Client: My starting design is an antibody Fv against a HicB family protein from Cyanophyceae. How does it sit?

Target: MLTYKGYTGNIEIDLDTGILFGRVLDIKDVITFQGQTVEEARQEFYNSIDDYLEFCEELGETPEQPLADQLTFQKTP

Starting Fv: VH: QVQLQESGPGLVAPSQSLSITCTVSGFSLSSSRMNWVRQPPGKGLEWLGMIDYDGKTFYNSALKSRLSISKDNSKSQVFLKMNSLHTDDTARYYCARTLFAGMFYWGQGTTLTVSS VL: DIVLTQSPASLSASVGETVTITCRASGNVFNMLAWYQQKQGKSPQLLVYYASKLKDGVPSRFSGSGSGTQYSLKINSLQPDDFGSYYCQHNLLGSWTFGGGTKLEIK

The predicted pose of the binder on its target:
């Protein structure tokens, strides 16, 4: 389980090709990353989140917060 | 606003080399993944290659020996070079910005004709 | 390299019909598959990424589905503006290809 700037991501491996791939968890948007090594995939996870944050800034939109953070701060009625 | 614009020579003789420039604005090239794609007249899309955030390049294996992709982050430009042109290389050439798992932004494309 | 086979190569349909275009991969692409629309004389435009995620601004009558080696693009209630060519494309690192395309003509 990867973490960066409050986001979490998973990594999976394709055993036939050895390619590592993953996605950012607990958000509605789909942010993915890939690498040929664990270190490369981790760096691509960091880059993909930075790219997402820059994309939100370009659009003037608030970045989506992970669902787990929302549940932590939410009070049920 | 995000913009991508390709520019190139338009017409080139066979056996010569192609150089096409993609000029971008509205985003940081240093944090972006950029692709080159071509389309021969009346035919489908063909991926040529990609340059990653840190300058690592990936190429279509069938064309790899003839292709070179580079960028200049300070000028917001991505470059495609292709050597040993054939008439089959006549196509519209696009640059495209990849986000997540898709090419979200495309240039208008520039036409290259390879002819004597 | 993974090969994408699109079918059909061409398709004619009437306004209001539902059409489905398929893309078969020669190996698992792990939902790293996108769909593009290209109207005559225009640049391609992204419709769907990660197999089923609709790009913001794309009408909800478009939907993507599938997994593994089998993927589909569905267009409900076909509109005149949907005329054009459609391409699938995978973006798994080190192996990037487009499908051969499907030309959609409105009757």
């Amino acid at each position: 389980m990867l973490t960066y700037k409050g986001y979490t991501g998973n990594i999976e491996i394709d055993l036939d090709t050895g390619i590592l791939f993953g996605r950012v968890l607990d958000i509605k948007d789909v942010i993915t990353f890939q690498g040929q090594t664990v270190e490369e995939a981790r760096q691509e996870f960091y880059n993909s989140i930075d790219d997402y944050l820059e994309f939100c800034e370009e659009l003037g939109e608030t970045p989506e917060q992970p669902l787990a953070d929302q549940l932590t701060f939410q009070k049920t009625p | 606003q995000v913009q991508l614009q390709e520019s190139g020579p338009g017409l080139v003789a066979p056996s010569q080399s192609l150089s096409i420039t993609c000029t971008v604005s509205g985003f940081s090239l240093s944090s972006s993944r950029m692709n080159w794609v071509r389309q021969p007249p009346g035919k489908g899309l063909e991926w040529l290659g990609m340059i990653d955030y840190d300058g690592k390049t990936f190429y279509n294996s069938a064309l790899k020996s003839r292709l070179s992709i580079s960028k200049d982050n300070s000028k917001s430009q991505v470059f495609l070079k292709m050597n040993s042109l054939h008439t089959d290389d006549t196509a519209r050439y696009y640059c495209a910005r990849t986000l997540f798992a898709g090419m979200f932004y495309w240039g208008q494309g520039t036409t290259l004709t390879v002819s004597s | 390299d993974i090969v994408l086979t699109q079918s059909p190569a061409s398709l004619s349909a009437s306004v209001g019909e539902t059409v489905t275009i398929t893309c078969r991969a020669s190996g698992n692409v792990f939902n790293m598959l996108a769909w593009y629309q290209q109207k005559q004389g225009k640049s391609p435009q992204l419709l769907v990424y990660y197999a089923s995620k609709l790009k913001d601004g794309v009408p909800s009558r478009f939907s993507g589905s599938g997994s593994g080696t089998q993927y589909s693009l569905k267009i409900n209630s076909l509109q005149p503006d949907d005329f054009g060519s459609y391409y699938c494309q995978h973006n798994l690192l080190g192996s990037w290809t487009f499908g051969g395309g499907t030309k959609l003509e409105i009757k």

Consultant: Every structure here is a computed model, and every binding outcome is a prediction drawn from one. Numbering is sequential along each chain, and residues without a chain label are the target's.

The heavy chain faces an acidic helical surface. Heavy-chain R33 forms a salt bridge with E44, heavy-chain R97 pairs with D51 and E58, and hydrophobic CDR-H3 residues gather around F55. The light chain covers the strands around I19, F21, T32 and Q34.

Client: What do heavy-chain G26S and R97W do?

Consultant: They are predicted to be neutral. In CDR-H3, the tryptophan gives up the salt bridges to D51 and E58 but lies against F55, as does heavy-chain F27. Aromatic contact may offset the lost charge pairing. Heavy-chain position 26 only grazes E58 either way. The starting design remains the parent, the best so far.

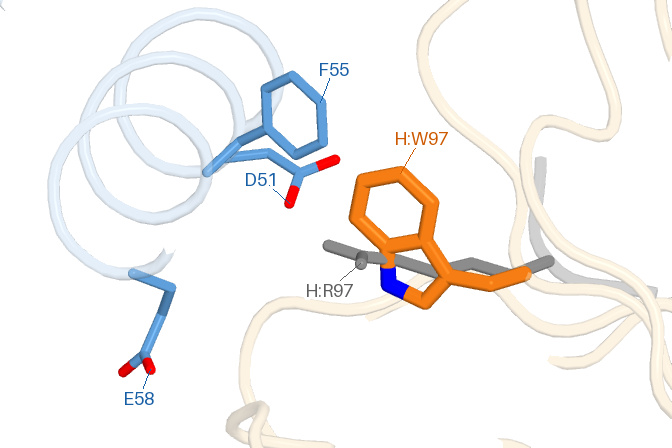
Heavy-chain R97W near D51, F55 and E58, with the old side chain gray, the new one orange and target residues blue. Only one of the repeated predictions is pictured each time, with dashes for its possible hydrogen bonds; the description keeps to bonds found in a majority of the models.

Client: How about heavy-chain F27H with light-chain L92A?

Consultant: This trial is predicted to be harmless, though no improvement, so the parent stays. The CDR-H1 histidine hydrogen-bonds to E54 and E58, which phenylalanine only skimmed, while the CDR-L3 alanine loses leucine's contact with I19. These may cancel, but the pose also shifts.

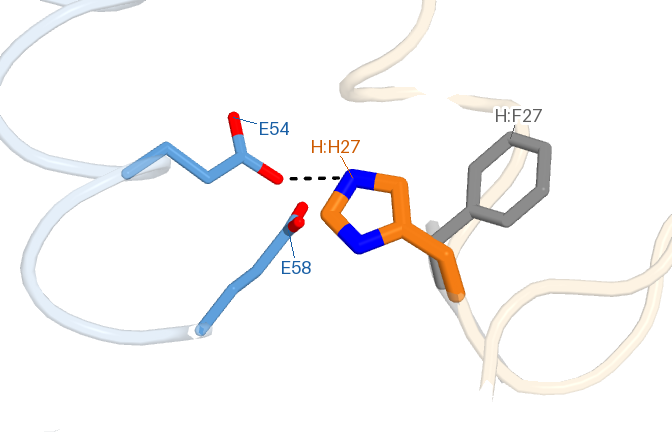
Heavy-chain F27H beside E54 and E58, with the old binder laid onto the new pose.

Client: And heavy-chain F100E with light-chain L93H?

Consultant: A large predicted loss, so neither is kept. The variant has no reliable placement. In the parent, heavy-chain F100 nestles against I31, Y52 and F55, and light-chain L93 against Q34 and G35. A carboxylate is probably costly on that hydrophobic patch, though the histidine may contribute.

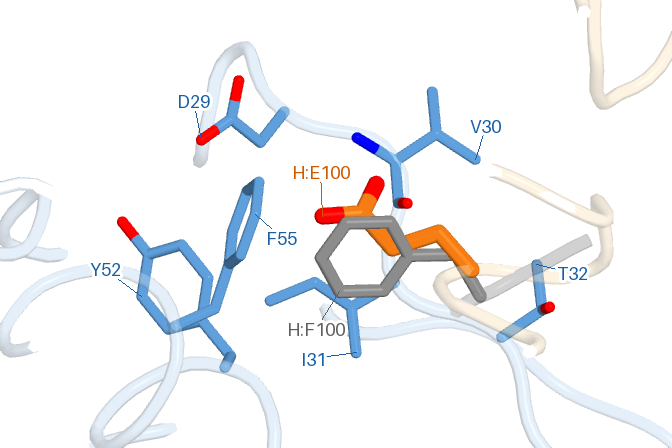
Heavy-chain F100E laid onto the parent's pose, near D29, V30, I31, T32, Y52 and F55.

Client: What about heavy-chain K56N and L99M?

Consultant: They are predicted to be neutral and are not adopted. Methionine touches F55 as leucine did. The CDR-H2 asparagine loses lysine's salt bridge to E40, which suggests that bridge is dispensable, although a new one between heavy-chain R97 and E54 may compensate.

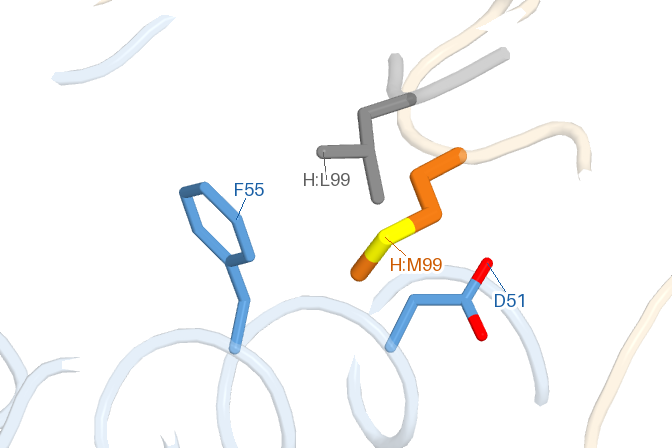
Heavy-chain L99M beside D51 and F55.

Client: Suppose we combine heavy-chain L99T and light-chain K53E?

Consultant: That gives a predicted gain and becomes the parent. Threonine keeps the F55 contact, the heavy-chain F100 backbone gains a hydrogen bond to D51, and heavy-chain F104 reaches F55. In CDR-L2, glutamate loses the D29 salt bridge but still touches V30. The smaller threonine may let CDR-H3 settle closer, though neither edit is isolated.

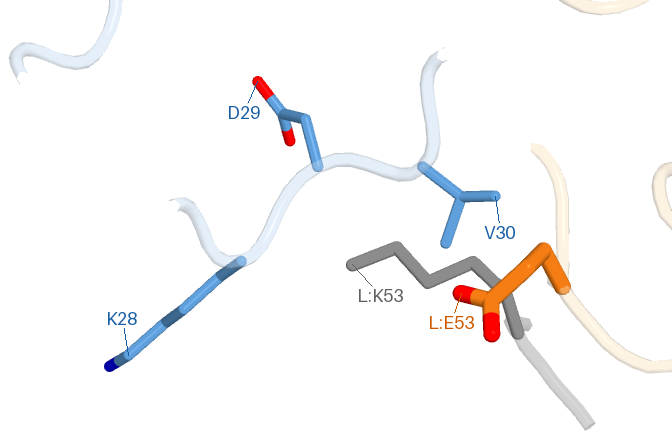
Light-chain K53E near K28, D29 and V30.

Client: How do heavy-chain Y53D and T98S fare?

Consultant: They are predicted to be strongly deleterious, with no dependable pose, and are dropped. The CDR-H2 tyrosine rested on N47, whereas the threonine only brushed D51. Swapping a ring for a negative charge beside an acidic helix is the likelier cause.

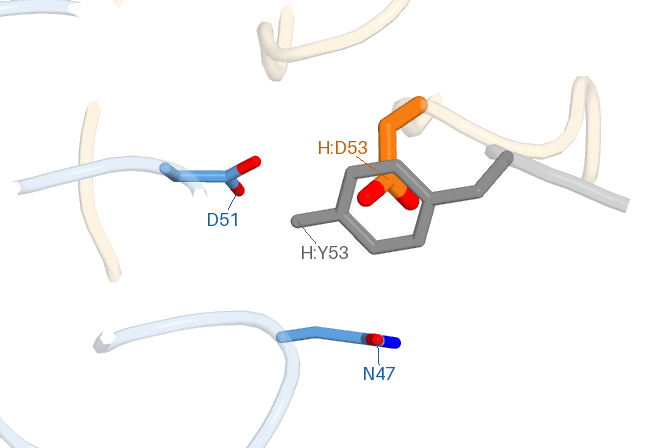
Heavy-chain Y53D near N47 and D51.

Client: What happens with heavy-chain F100L and A101Q?

Consultant: The pair is predicted to be beneficial and carries forward. Leucine gives up I31 but keeps Y52, F55 and the backbone hydrogen bond to D51. Glutamine reaches F55, where alanine had no lasting contact. The patch apparently accepts a hydrophobic side chain without a ring, but either edit could supply the gain.

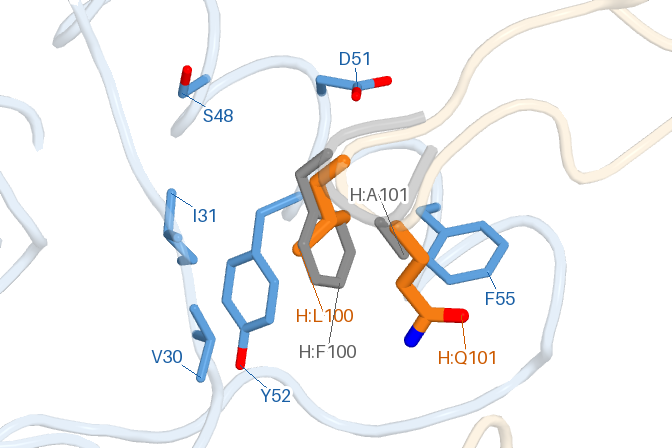
Heavy-chain F100L and A101Q among V30, I31, S48, D51, Y52 and F55.

Client: And heavy-chain S31A with R97F?

Consultant: The prediction is a large loss, leaving the parent unchanged. No convincing pose emerges. The edits remove serine's hydrogen bond to E54 and arginine's salt bridges to E54 and E58. Since tryptophan was tolerated at heavy-chain position 97 earlier, arginine is not always needed; losing both partners of E54 may be the problem.

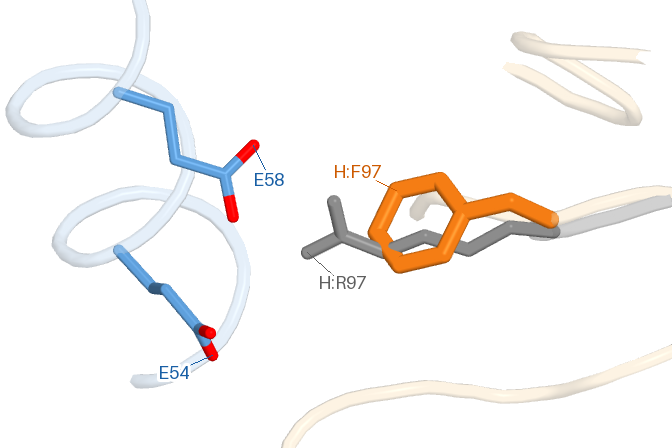
Heavy-chain R97F laid onto the parent's pose, beside E54 and E58.

Client: What do heavy-chain F27M and R33H give?

Consultant: They are predicted to be very harmful and are discarded. Methionine stays at the fringe of E58, like phenylalanine. The CDR-H1 histidine trades the E44 salt bridge for a hydrogen bond to D51, and heavy-chain L100 slips off F55. Shorter and mostly uncharged, histidine seems a poor substitute for arginine.

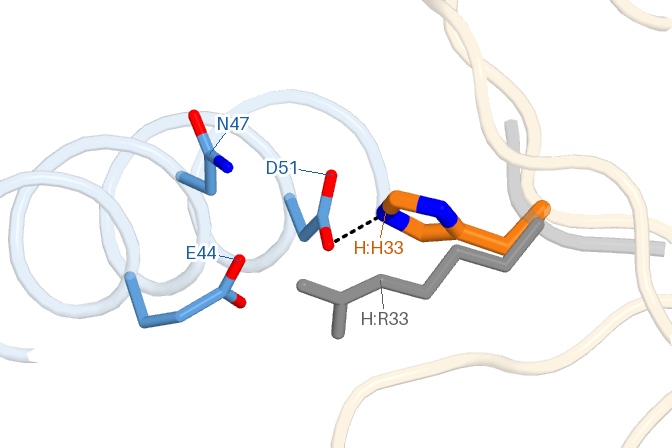
Heavy-chain R33H near E44, N47 and D51.

Client: How about heavy-chain R33A with Y53Q?

Consultant: Here the predicted loss is large, and the parent stands. Glutamine preserves tyrosine's contact with N47, but alanine cannot reach E44, and heavy-chain L100 again leaves F55. The recurrence suggests that the arginine helps hold the heavy chain in position.

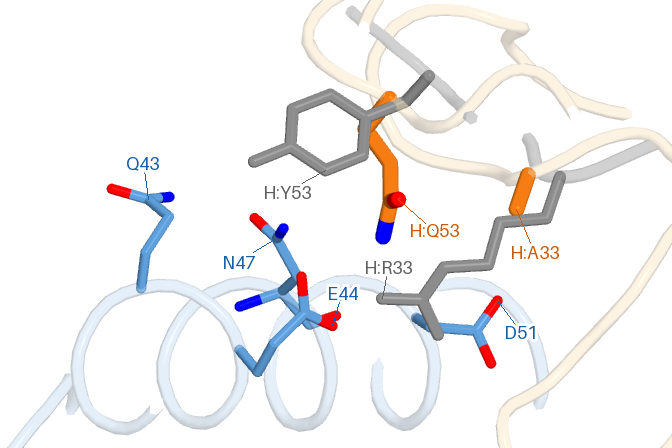
Heavy-chain Y53Q and R33A near Q43, E44, N47 and D51.

Client: What of light-chain M32Q and L92F?

Consultant: They are predicted to be deleterious and are not kept. In CDR-L1, glutamine only skims T32, where methionine sat snugly. Phenylalanine keeps I19 and adds F21, yet light-chain L93 loses G35 and Q36, and heavy-chain L100 loses F55. The extra bulk may displace its neighbors, or the polar glutamine may fit less well.

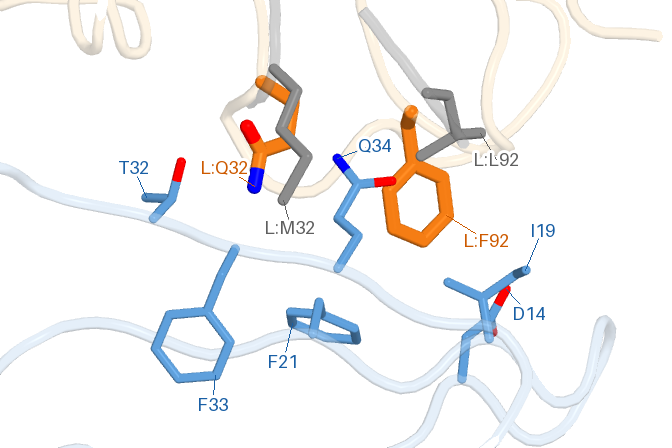
Light-chain L92F and M32Q near D14, I19, F21, T32, F33 and Q34.

Client: And light-chain Y49K with L92P?

Consultant: They are predicted to be severely harmful, so both are left out. The binder finds no trustworthy position. The framework tyrosine hardly met V30, while the leucine rested on I19. Alanine was tolerated in place of that leucine, so proline may distort the loop whose backbone bonds to Q34. The lysine could also matter.

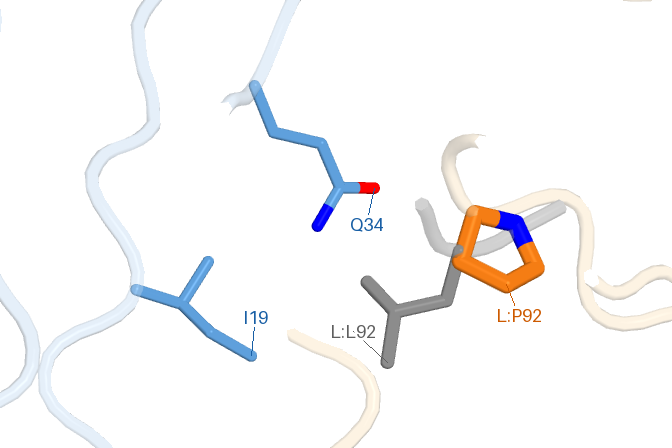
Light-chain L92P beside I19 and Q34.

Client: What comes of heavy-chain R33S and T99D?

Consultant: A large predicted loss, with the pose unresolved and the parent retained. Serine is too short and lacks the charge to replace the E44 salt bridge. Aspartate puts a negative charge where threonine touched F55, close to D51. Both plausibly clash with this helix's needs.

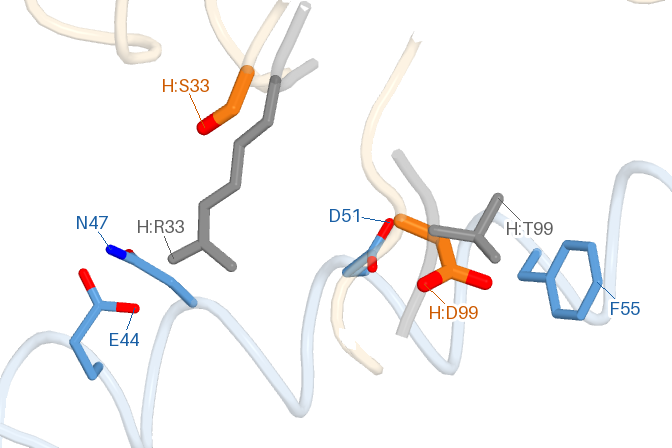
Heavy-chain R33S and T99D laid onto the parent's pose, near E44, N47, D51 and F55.

Client: Suppose heavy-chain Y53D comes with Q101K?

Consultant: That is predicted to be deleterious and is not adopted. Aspartate loses the N47 contact, and lysine exchanges F55 for a salt bridge with D29. Heavy-chain R33 also gains a bridge to D51, but the added charge pairs apparently cannot repay the lost close contacts.

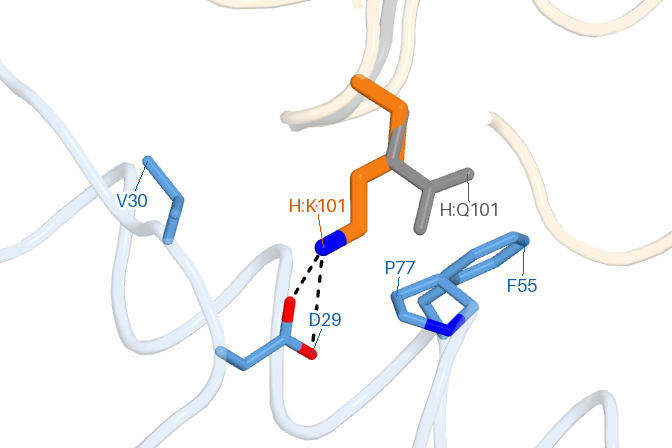
Heavy-chain Q101K near D29, V30, F55 and P77.

Client: How do heavy-chain S31T and light-chain E53T do?

Consultant: They are predicted to be helpful and form the new parent. The heavy-chain threonine keeps the hydrogen bond to E54, and the light-chain threonine stays against V30. These unchanged contacts do not explain the gain, though removing a negative charge near D29 might help.

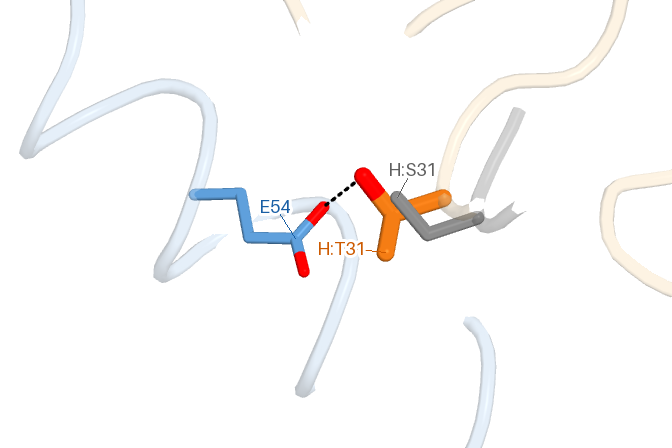
Heavy-chain S31T beside E54.

Client: What about heavy-chain T99Y and light-chain L93F?

Consultant: They bring a large predicted loss and go no further. Tyrosine touches D51, Y52 and F55 but forfeits the hydrogen bond that threonine makes to D51 in this parent. Heavy-chain L100 loses its hold on those same residues. Phenylalanine keeps the backbone bond to Q34 but loses I19, G35 and Q36. Both rings may be too bulky.

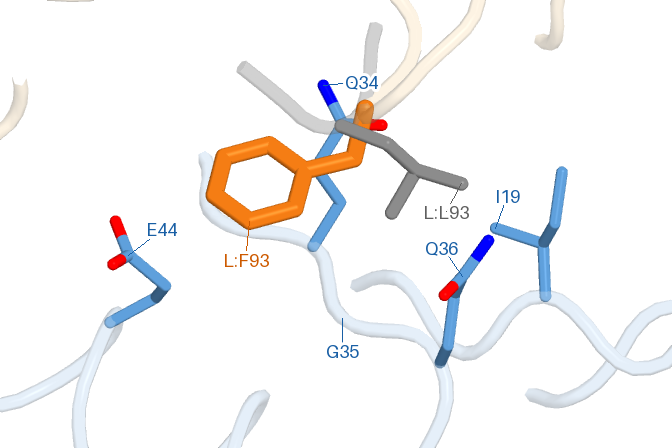
Light-chain L93F near I19, Q34, G35, Q36 and E44.

Client: And heavy-chain T31S with T99L?

Consultant: Restoring these starting residues is predicted to be harmful, so the threonines stay. Serine still bonds to E54, and leucine still touches F55, but leucine has no hydroxyl for D51. That lost bond is the clearest explanation, though the serine may share responsibility.

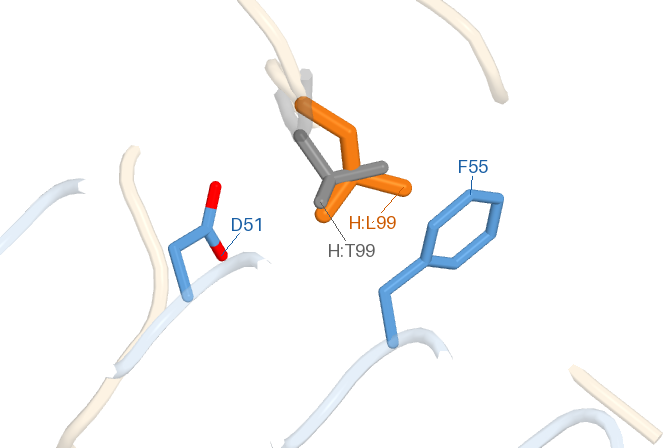
Heavy-chain T99L beside D51 and F55.

Client: Which design comes out best, and what does this target want?

Consultant: The best carries heavy-chain S31T, L99T, F100L and A101Q, plus light-chain K53T. It shows a large predicted gain over the start, with moderate confidence in the modeled interface.

Final Fv: VH: QVQLQESGPGLVAPSQSLSITCTVSGFSLSTSRMNWVRQPPGKGLEWLGMIDYDGKTFYNSALKSRLSISKDNSKSQVFLKMNSLHTDDTARYYCARTTLQGMFYWGQGTTLTVSS VL: DIVLTQSPASLSASVGETVTITCRASGNVFNMLAWYQQKQGKSPQLLVYYASTLKDGVPSRFSGSGSGTQYSLKINSLQPDDFGSYYCQHNLLGSWTFGGGTKLEIK

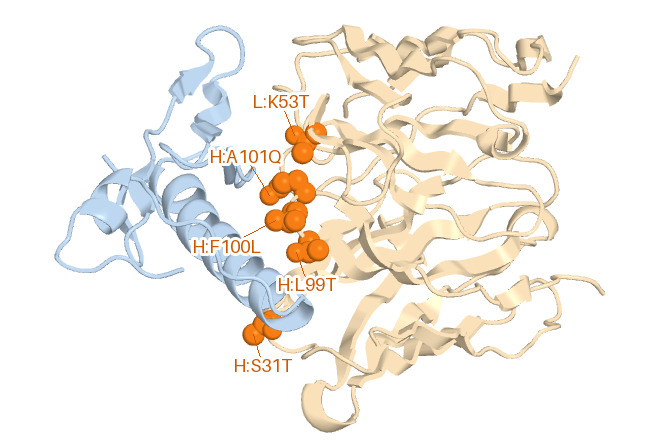
The whole final complex, with the target pale blue, the binder pale orange and side chains that differ from the start as orange spheres.

Consultant: Along the acidic helix, the predictions favor heavy-chain R33 paired with E44, a small hydroxyl side chain at heavy-chain position 31 for E54, and heavy-chain Y53 against N47. Heavy-chain R97 pairs with E58, though tryptophan was tolerated in one setting.

Around D51, Y52 and F55, they favor compact heavy-chain T99, offering both a hydroxyl and nonpolar contact, beside hydrophobic heavy-chain L100. Heavy-chain F104 and Y105 also cover F55, while heavy-chain Q101 ends up hydrogen-bonded to T32.

On the strands, they favor light-chain M32 against T32, light-chain L92 and L93 near I19, and an intact CDR-L3 backbone bonding to Q34. Light-chain F30 and Y50, never edited, add aromatic cover, and uncharged light-chain T53 suits V30.

Because every edit came paired, individual preferences are inferences. With that limit, the predictions argue against replacing heavy-chain R33, placing acids at heavy-chain positions 53, 99 or 100, and putting rings at heavy-chain position 99 or light-chain positions 92 and 93.